# Side-chain changes in a minibinder against a CBS domain-containing protein

The target is a CBS domain-containing protein from Bacteroidota.

Target sequence: MNPDTPIREIMTTNLITVGPDRTVEAIQELFRENEFHHIPVVDRGERLIGIISKEDVFKLSYVLSLQTTGKKYSEKEYQSLKATDIMTRYPVTLDPDDTVGLAADIFLANKFHALPIVEDDQLMGLVTTHDLLSYRFGEPMPPKQEEVFEEEL

Starting binder sequence: SLAVILRIVRYFVAPFKEAGIDPDEAAREFEEVYEESKSKTPEERFELAIAWLENIKGRVGKDEKYLSKLSPKKIEQKARILTHLLNRAQ

Computed backbone of the complex, before any changes:
């Protein structure tokens, strides 16, 4: 693995995003119908304003399913929750010209698993811990390890 | 851990080594920011991170290849990384 590789070379650019007013129910459906675990929140100018993880939505859904917790939320208040009500604001982001080594160290220092890639406030892509693993094992490794991870298996 | 934070700081300044920014010295300087941040709010930590990055910007001279990497938006982006790391260290 070359730690100096620019992020732009490994980032995912074909992203599903949501606007600030997208309901949590719709976001939950997006997570249910797709394999991604993170959804960036963007405004009308495609500027990143937040990020939502699948875990965030599942935790909220779990609380709602209990109903026995004594919470006094009206059902209408829960149904009106939107992306901006649950998103992480000011997420840590990288620039497309930042390196894979920097991304790896940031992931090692933190519990989050996704980094939005932003240039001039514009969302350019997303890198996950899975993307870094795919990059490492998708590159030539010492011959014996490469043979162990051959995908034709 | 502080060691991982300082390695990230070295990554941040590595492009400016030829502009006279010694990565090891920058890391030692950031260690002082780290200690100061322990008594600060998250907002104050962001201000410390901005100030640290602005100091780096002031030291790279006027060569556009370095200044373009330290635009106000790029400084804010890096400051949010540093702030997040400082907050987690608490």
């Amino acid at each position: 693995m070359n730690p100096d590789t620019p992020i732009r070379e490994i980032m995912t650019t074909n992203l599903i995003t949501v606007g600030p007013d997208r309901t949590v129910e719709a976001i939950q459906e997006l997570f249910r119908e797709n394999e991604f675990h993170h959804i960036p929140v963007v405004d009308r100018g495609e500027r990143l304003i937040g990020i939502i993880s699948k875990e965030d939505v599942f935790k909220l859904s779990y609380v709602l399913s209990l109903q026995t917790t004594g919470k006094k939320y009206s059902e209408k208040e829960y149904q009106s929750l939107k992306a901006t009500d649950i998103m992480t604001r000011y997420p840590v982001t990288l620039d497309p010209d930042d390196t894979v080594g920097l991304a790896a160290d940031i992931f090692l220092a933190n519990k989050f698993h996704a980094l939005p890639i932003v240039e001039d406030d514009q969302l350019m892509g997303l890198v996950t811990t899975h993307d870094l693993l795919s990059y490492r094992f998708g590159e030539p490794m010492p011959p014996k390890q490469e043979e162990v991870f051959e995908e034709e298996l | 851990s502080l060691a991982v934070i300082l390695r990230i700081v070295r990554y941040f300044v590595a492009p400016f080594k030829e502009a006279g920014i010694d990565p090891d010295e920058a890391a030692r300087e950031f260690e002082e920011v780290y200690e100061e941040s322990k008594s600060k709010t998250p907002e104050e930590r962001f201000e410390l991170a901005i100030a640290w990055l602005e100091n780096i910007k002031g030291r790279v001279g006027k060569d556009e290849k370095y200044l373009s990497k330290l635009s106000p938006k790029k400084i804010e982006q890096k400051a949010r990384i540093l702030t997040h790391l400082l907050n987690r260290a608490q």

All structures here are predicted, and every binding outcome is inferred from them rather than measured.

## Step 1: R88E

R88E, in binder helix 5, is predicted to be neutral. The arginine rests against target N110 and hydrogen-bonds to it and to the backbone of target A109, whereas the glutamate only grazes N110. Those hydrogen bonds appear to bring little net benefit. The starting design remains the baseline.

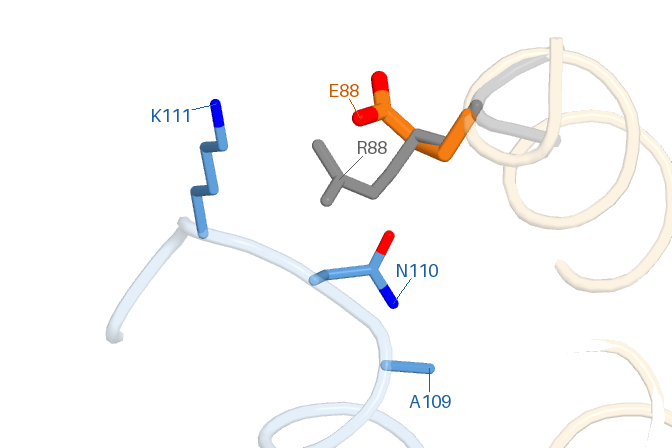
R88E beside target A109, N110 and K111, with the old side chain in gray, the new one in orange and target residues in blue. Each close-up shows one of several predicted models, with close polar atoms joined by dashes; only those that persist from model to model count as bonds in the text.

## Step 2: K78R

With K78R in helix 5, predicted binding is far stronger. Both side chains form a salt bridge with target D98, but arginine's broad guanidinium group may engage the carboxylate better. Binder Y11 also gains a hydrogen bond to D98 and trades contact with target G101 for T99, so part of the benefit could be indirect. K78R enters the baseline.

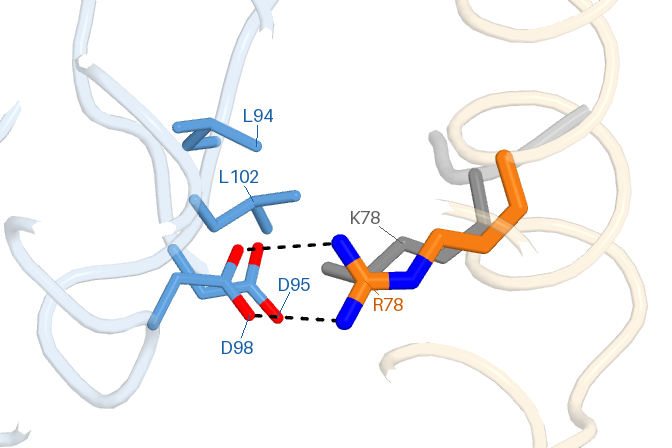
K78R with target L94, D95, D98 and L102.

## Step 3: Q77E

Q77E, also in helix 5, gives a far poorer predicted binder. The glutamine hydrogen-bonds to target D95 and to both the side chain and backbone of target T93. Glutamate loses these bonds and lies near the like charge of target D121. Replacing a hydrogen-bond donor with an acid probably suits this acidic patch badly, and Q77 stays.

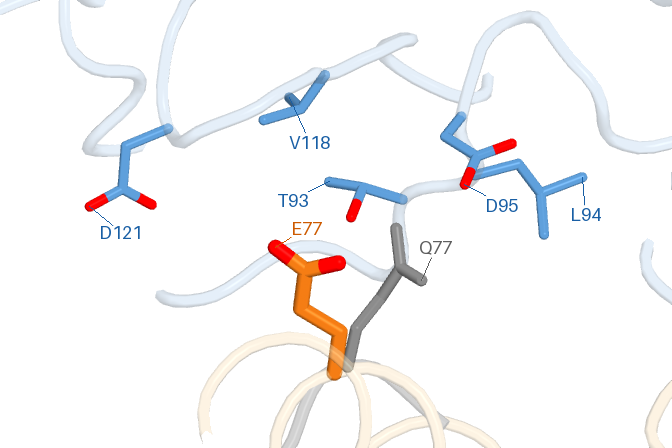
Q77E among target T93, D95 and D121.

## Step 4: Q77Y

Computed binding goes down sharply with Q77Y. Tyrosine lies against target V118 and hydrogen-bonds to target D121, but does not reproduce the bonds to T93 and D95. Since an uncharged replacement also fares badly, loss of the amide's hydrogen-bond network is the likely common cause. The baseline is unchanged.

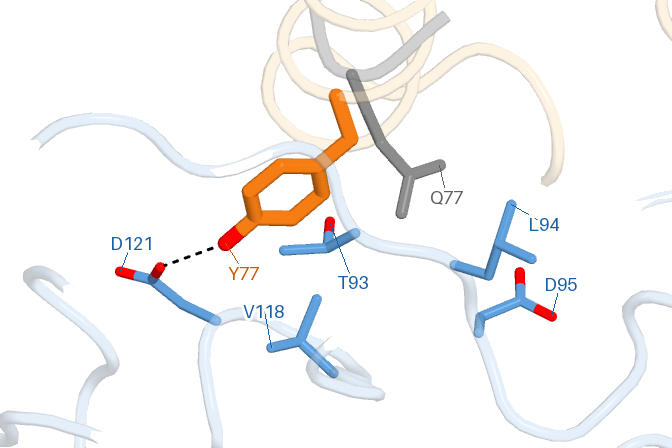
Q77Y with target T93, D95, V118 and D121.

## Step 5: V4L and I81E

Together, V4L in helix 1 and I81E in helix 5 are computed to be unfavorable. Leucine keeps the valine's contact with target D105 and reaches target L108 and A109. At binder position 81, a nonpolar contact with target I106 gives way to a glutamate against target V92. A charge on this hydrophobic surface is a plausible cost, although the effects of the two changes cannot be separated. Neither is kept.

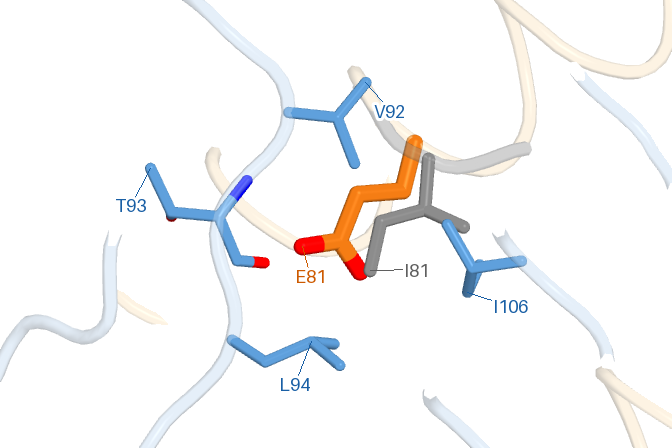
I81E near target V92, L94 and I106.

## Step 6: F12W

F12W in helix 1 is predicted to be strongly deleterious. Phenylalanine sits against target L102, which the larger tryptophan hardly contacts. Nearby, binder I8 loses contact with target I106, and binder Y11 loses its hydrogen bond to target D98. The indole seems to fit poorly and disturb its neighbors, so the baseline keeps F12.

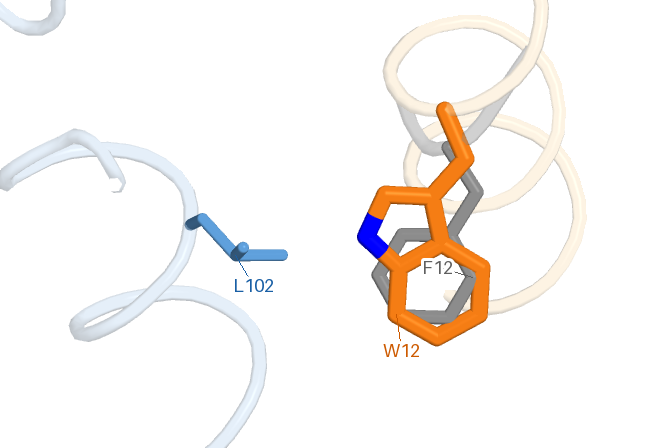
F12W next to target L102.

## Step 7: R88E

On the baseline containing K78R, R88E yields a better predicted binder. Here binder R88 lies against target K111, placing two positive charges together, while the glutamate settles against target N110. Binder I81 also gains contact with target V92. Relief of repulsion may explain the difference from step 1, where the arginine is hydrogen-bonded to A109 and N110 instead. R88E is carried forward.

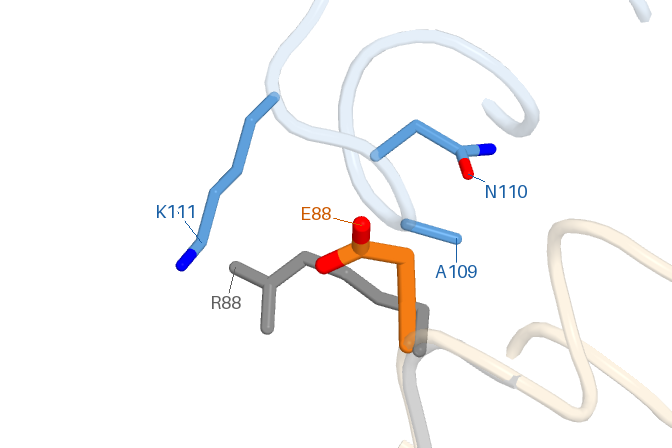
R88E shown with target A109, N110 and K111.

## Step 8: K74N

Predicted binding is weaker with K74N in helix 5. The lysine forms a salt bridge with target D95, whereas the shorter, neutral asparagine finds no consistent partner. This suggests that the position needs reach and positive charge to engage the acidic loop. K74 is retained.

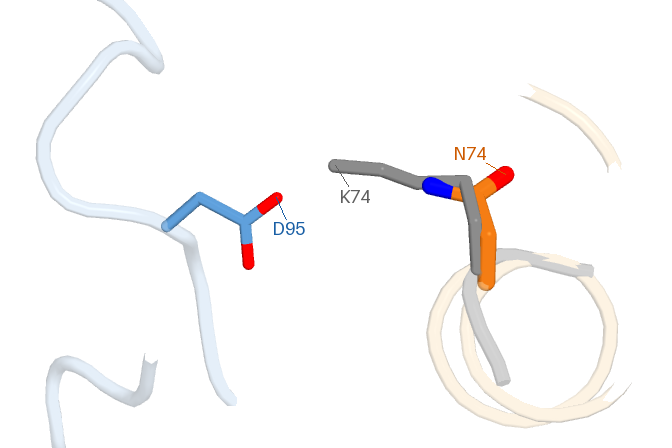
K74N and target D95.

## Step 9: L85Y

L85Y in helix 5 is computed to be highly unfavorable. Leucine only brushes target A109 and N110. Tyrosine presses against A109 and hydrogen-bonds to N110 and the backbone of target D105. Meanwhile, binder R7 and I8 lose packing against target D105 and I106, respectively, and binder Q77 loses its bond to target D95. The bulky ring may make its contacts at the expense of more valuable ones, and the change is dropped.

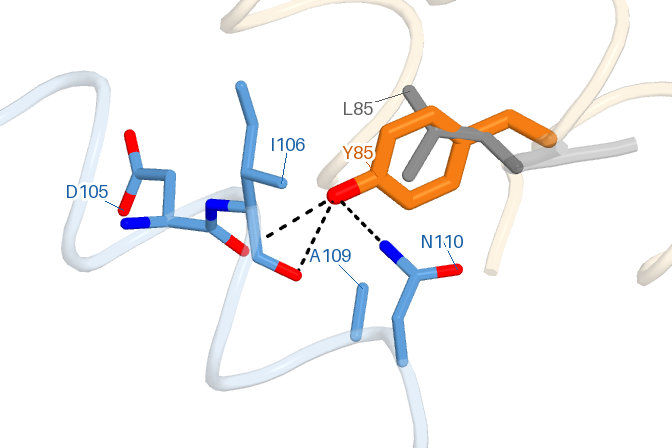
L85Y alongside target D105, I106, A109 and N110.

## Step 10: K73N

K73N in helix 5 leaves computed binding about level. The lysine forms a salt bridge with target D121 but also sits near the positive charge of target R47. Asparagine makes only marginal contact with D121, so the lost attraction and the relieved repulsion may cancel. The baseline keeps K73.

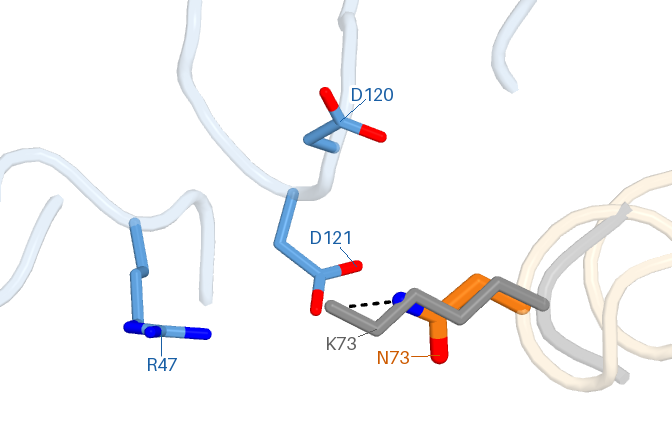
K73N near target R47, D120 and D121.

## Step 11: V4Y

The helix 1 change V4Y produces a poorer predicted binder. Valine contacts target D105, while tyrosine lies farther along the same target helix, on L108 and A109. The ring may be too large to sit where valine does, though the contacts give no firm explanation. V4 stays.

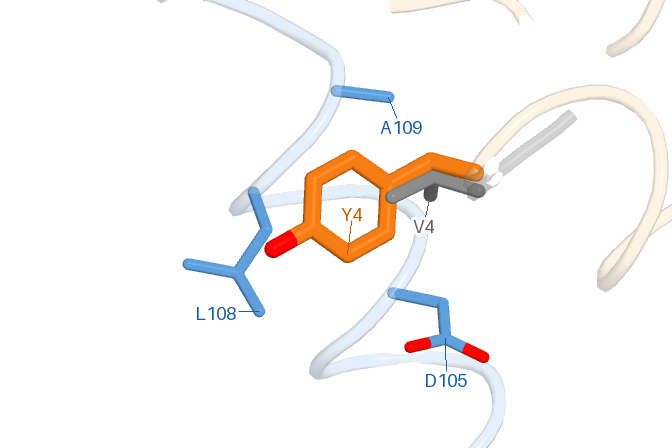
V4Y with target D105, L108 and A109.

## Step 12: E88A

E88A is predicted to be neutral. The glutamate rests on target N110, and alanine scarcely reaches either that residue or target A109. This tolerance suggests that the gain in step 7 comes mainly from removing arginine, with little owed to the acid itself. E88 remains in the baseline.

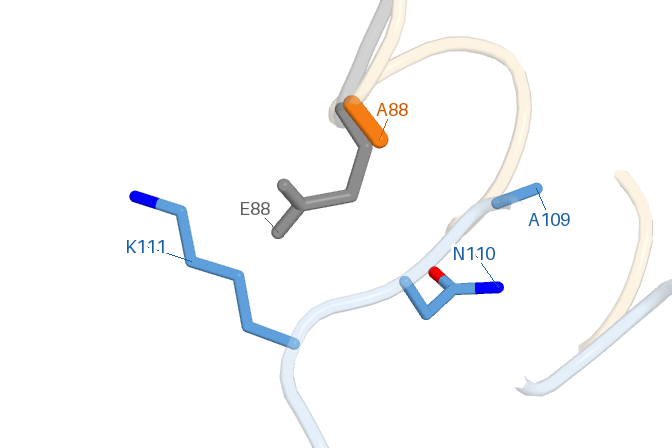
E88A beside target A109, N110 and K111.

## Step 13: K74E and I81T

When K74E and I81T are combined in helix 5, predicted binding is much weaker. The charge reversal replaces the salt bridge to target D95 with two acids close together. Threonine, smaller and more polar than isoleucine, keeps contact with target V92 but loses target I106. Both effects are plausible costs, in line with steps 8 and 5, but their shares are unknown. Neither change is carried forward.

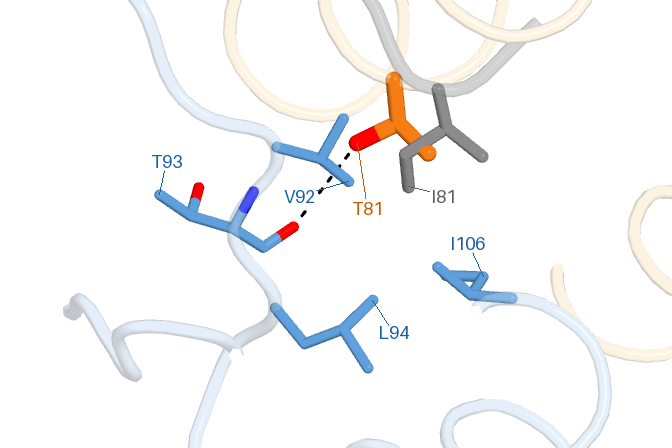
I81T among target V92, L94 and I106.

## Step 14: Y11R

Computed binding goes down with Y11R in helix 1. Tyrosine lies against target T99 and L102 and hydrogen-bonds to target D98 and the T99 backbone. Arginine shifts to target G101, L102 and D105, forming a salt bridge with the last. The new ion pair apparently does not make up for the aromatic ring and its interactions. Y11 is kept.

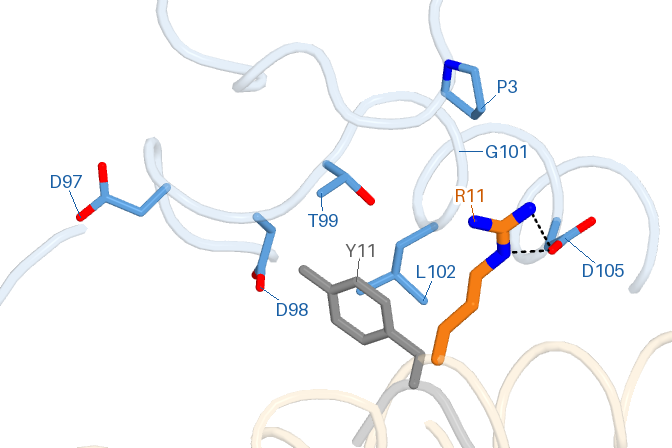
Y11R with target D98, T99, G101, L102 and D105.

## Step 15: H84E and L85A

The helix 5 pair H84E and L85A is predicted to be beneficial. Glutamate contacts target V92 as histidine does, and alanine, like leucine, only skims target A109 and N110. Elsewhere, binder V4 gains contact with target A109, and binder Y11 moves from target D98 and T99 to G101. These contacts do not clearly explain the gain, and neither change can be credited alone. Both enter the baseline.

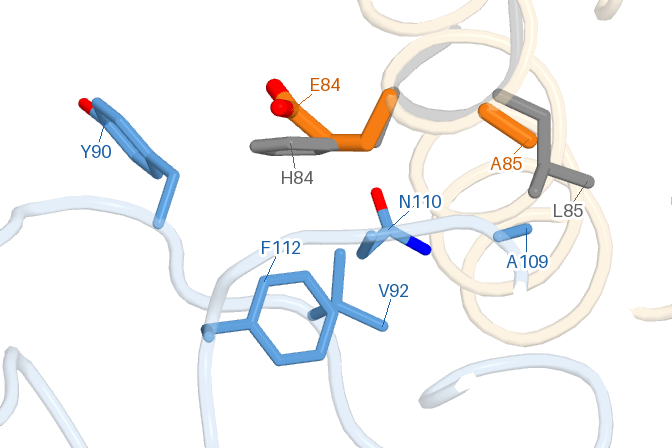
H84E and L85A near target Y90, V92, A109, N110 and F112.

## The design with K78R, H84E, L85A and R88E

The best design in the series carries these four changes, all in helix 5. It is a far better predicted binder than the starting design, and its interface is modelled with confidence.

Final binder sequence: SLAVILRIVRYFVAPFKEAGIDPDEAAREFEEVYEESKSKTPEERFELAIAWLENIKGRVGKDEKYLSKLSPKKIEQRARILTEALNEAQ

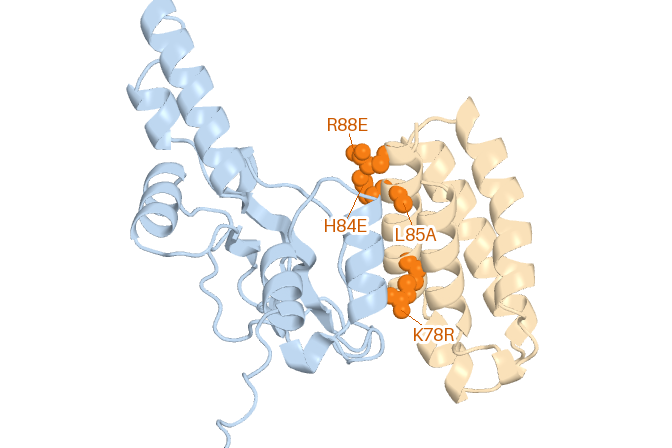
The final complex, with the target in pale blue, the binder in pale orange and side chains that differ from the start as orange spheres.

## What the predictions favor

The predictions favor a binder whose helix 5 meets the target's acidic loop with positive charges and hydrogen-bond donors. Binder position 78 does much better with arginine than lysine opposite target D98, and position 74 favors a lysine that reaches target D95. Position 77 favors glutamine, whose amide links target T93 and D95. The salt bridge from binder K73 to target D121 appears dispensable.

The neighboring hydrophobic surface appears to call for nonpolar side chains of the proper size. Binder Y11 and F12 cover target L102, and they are preferred to arginine and tryptophan, respectively. Binder I81 spans target V92 and I106, although the evidence against polar residues there comes only from paired changes. Valine is preferred to tyrosine at binder position 4. Binder R7 pairs with target D105, and binder I8 lies on target L102 and I106, but neither is varied.

Near target A109, N110 and K111, the predictions accept glutamate or alanine at binder position 88, and favor E84 with A85 as a pair. They argue against an arginine that lies beside target K111, acids facing target D95 or D121, and larger rings at binder positions 4, 12, 77 and 85, even where those rings make new contacts.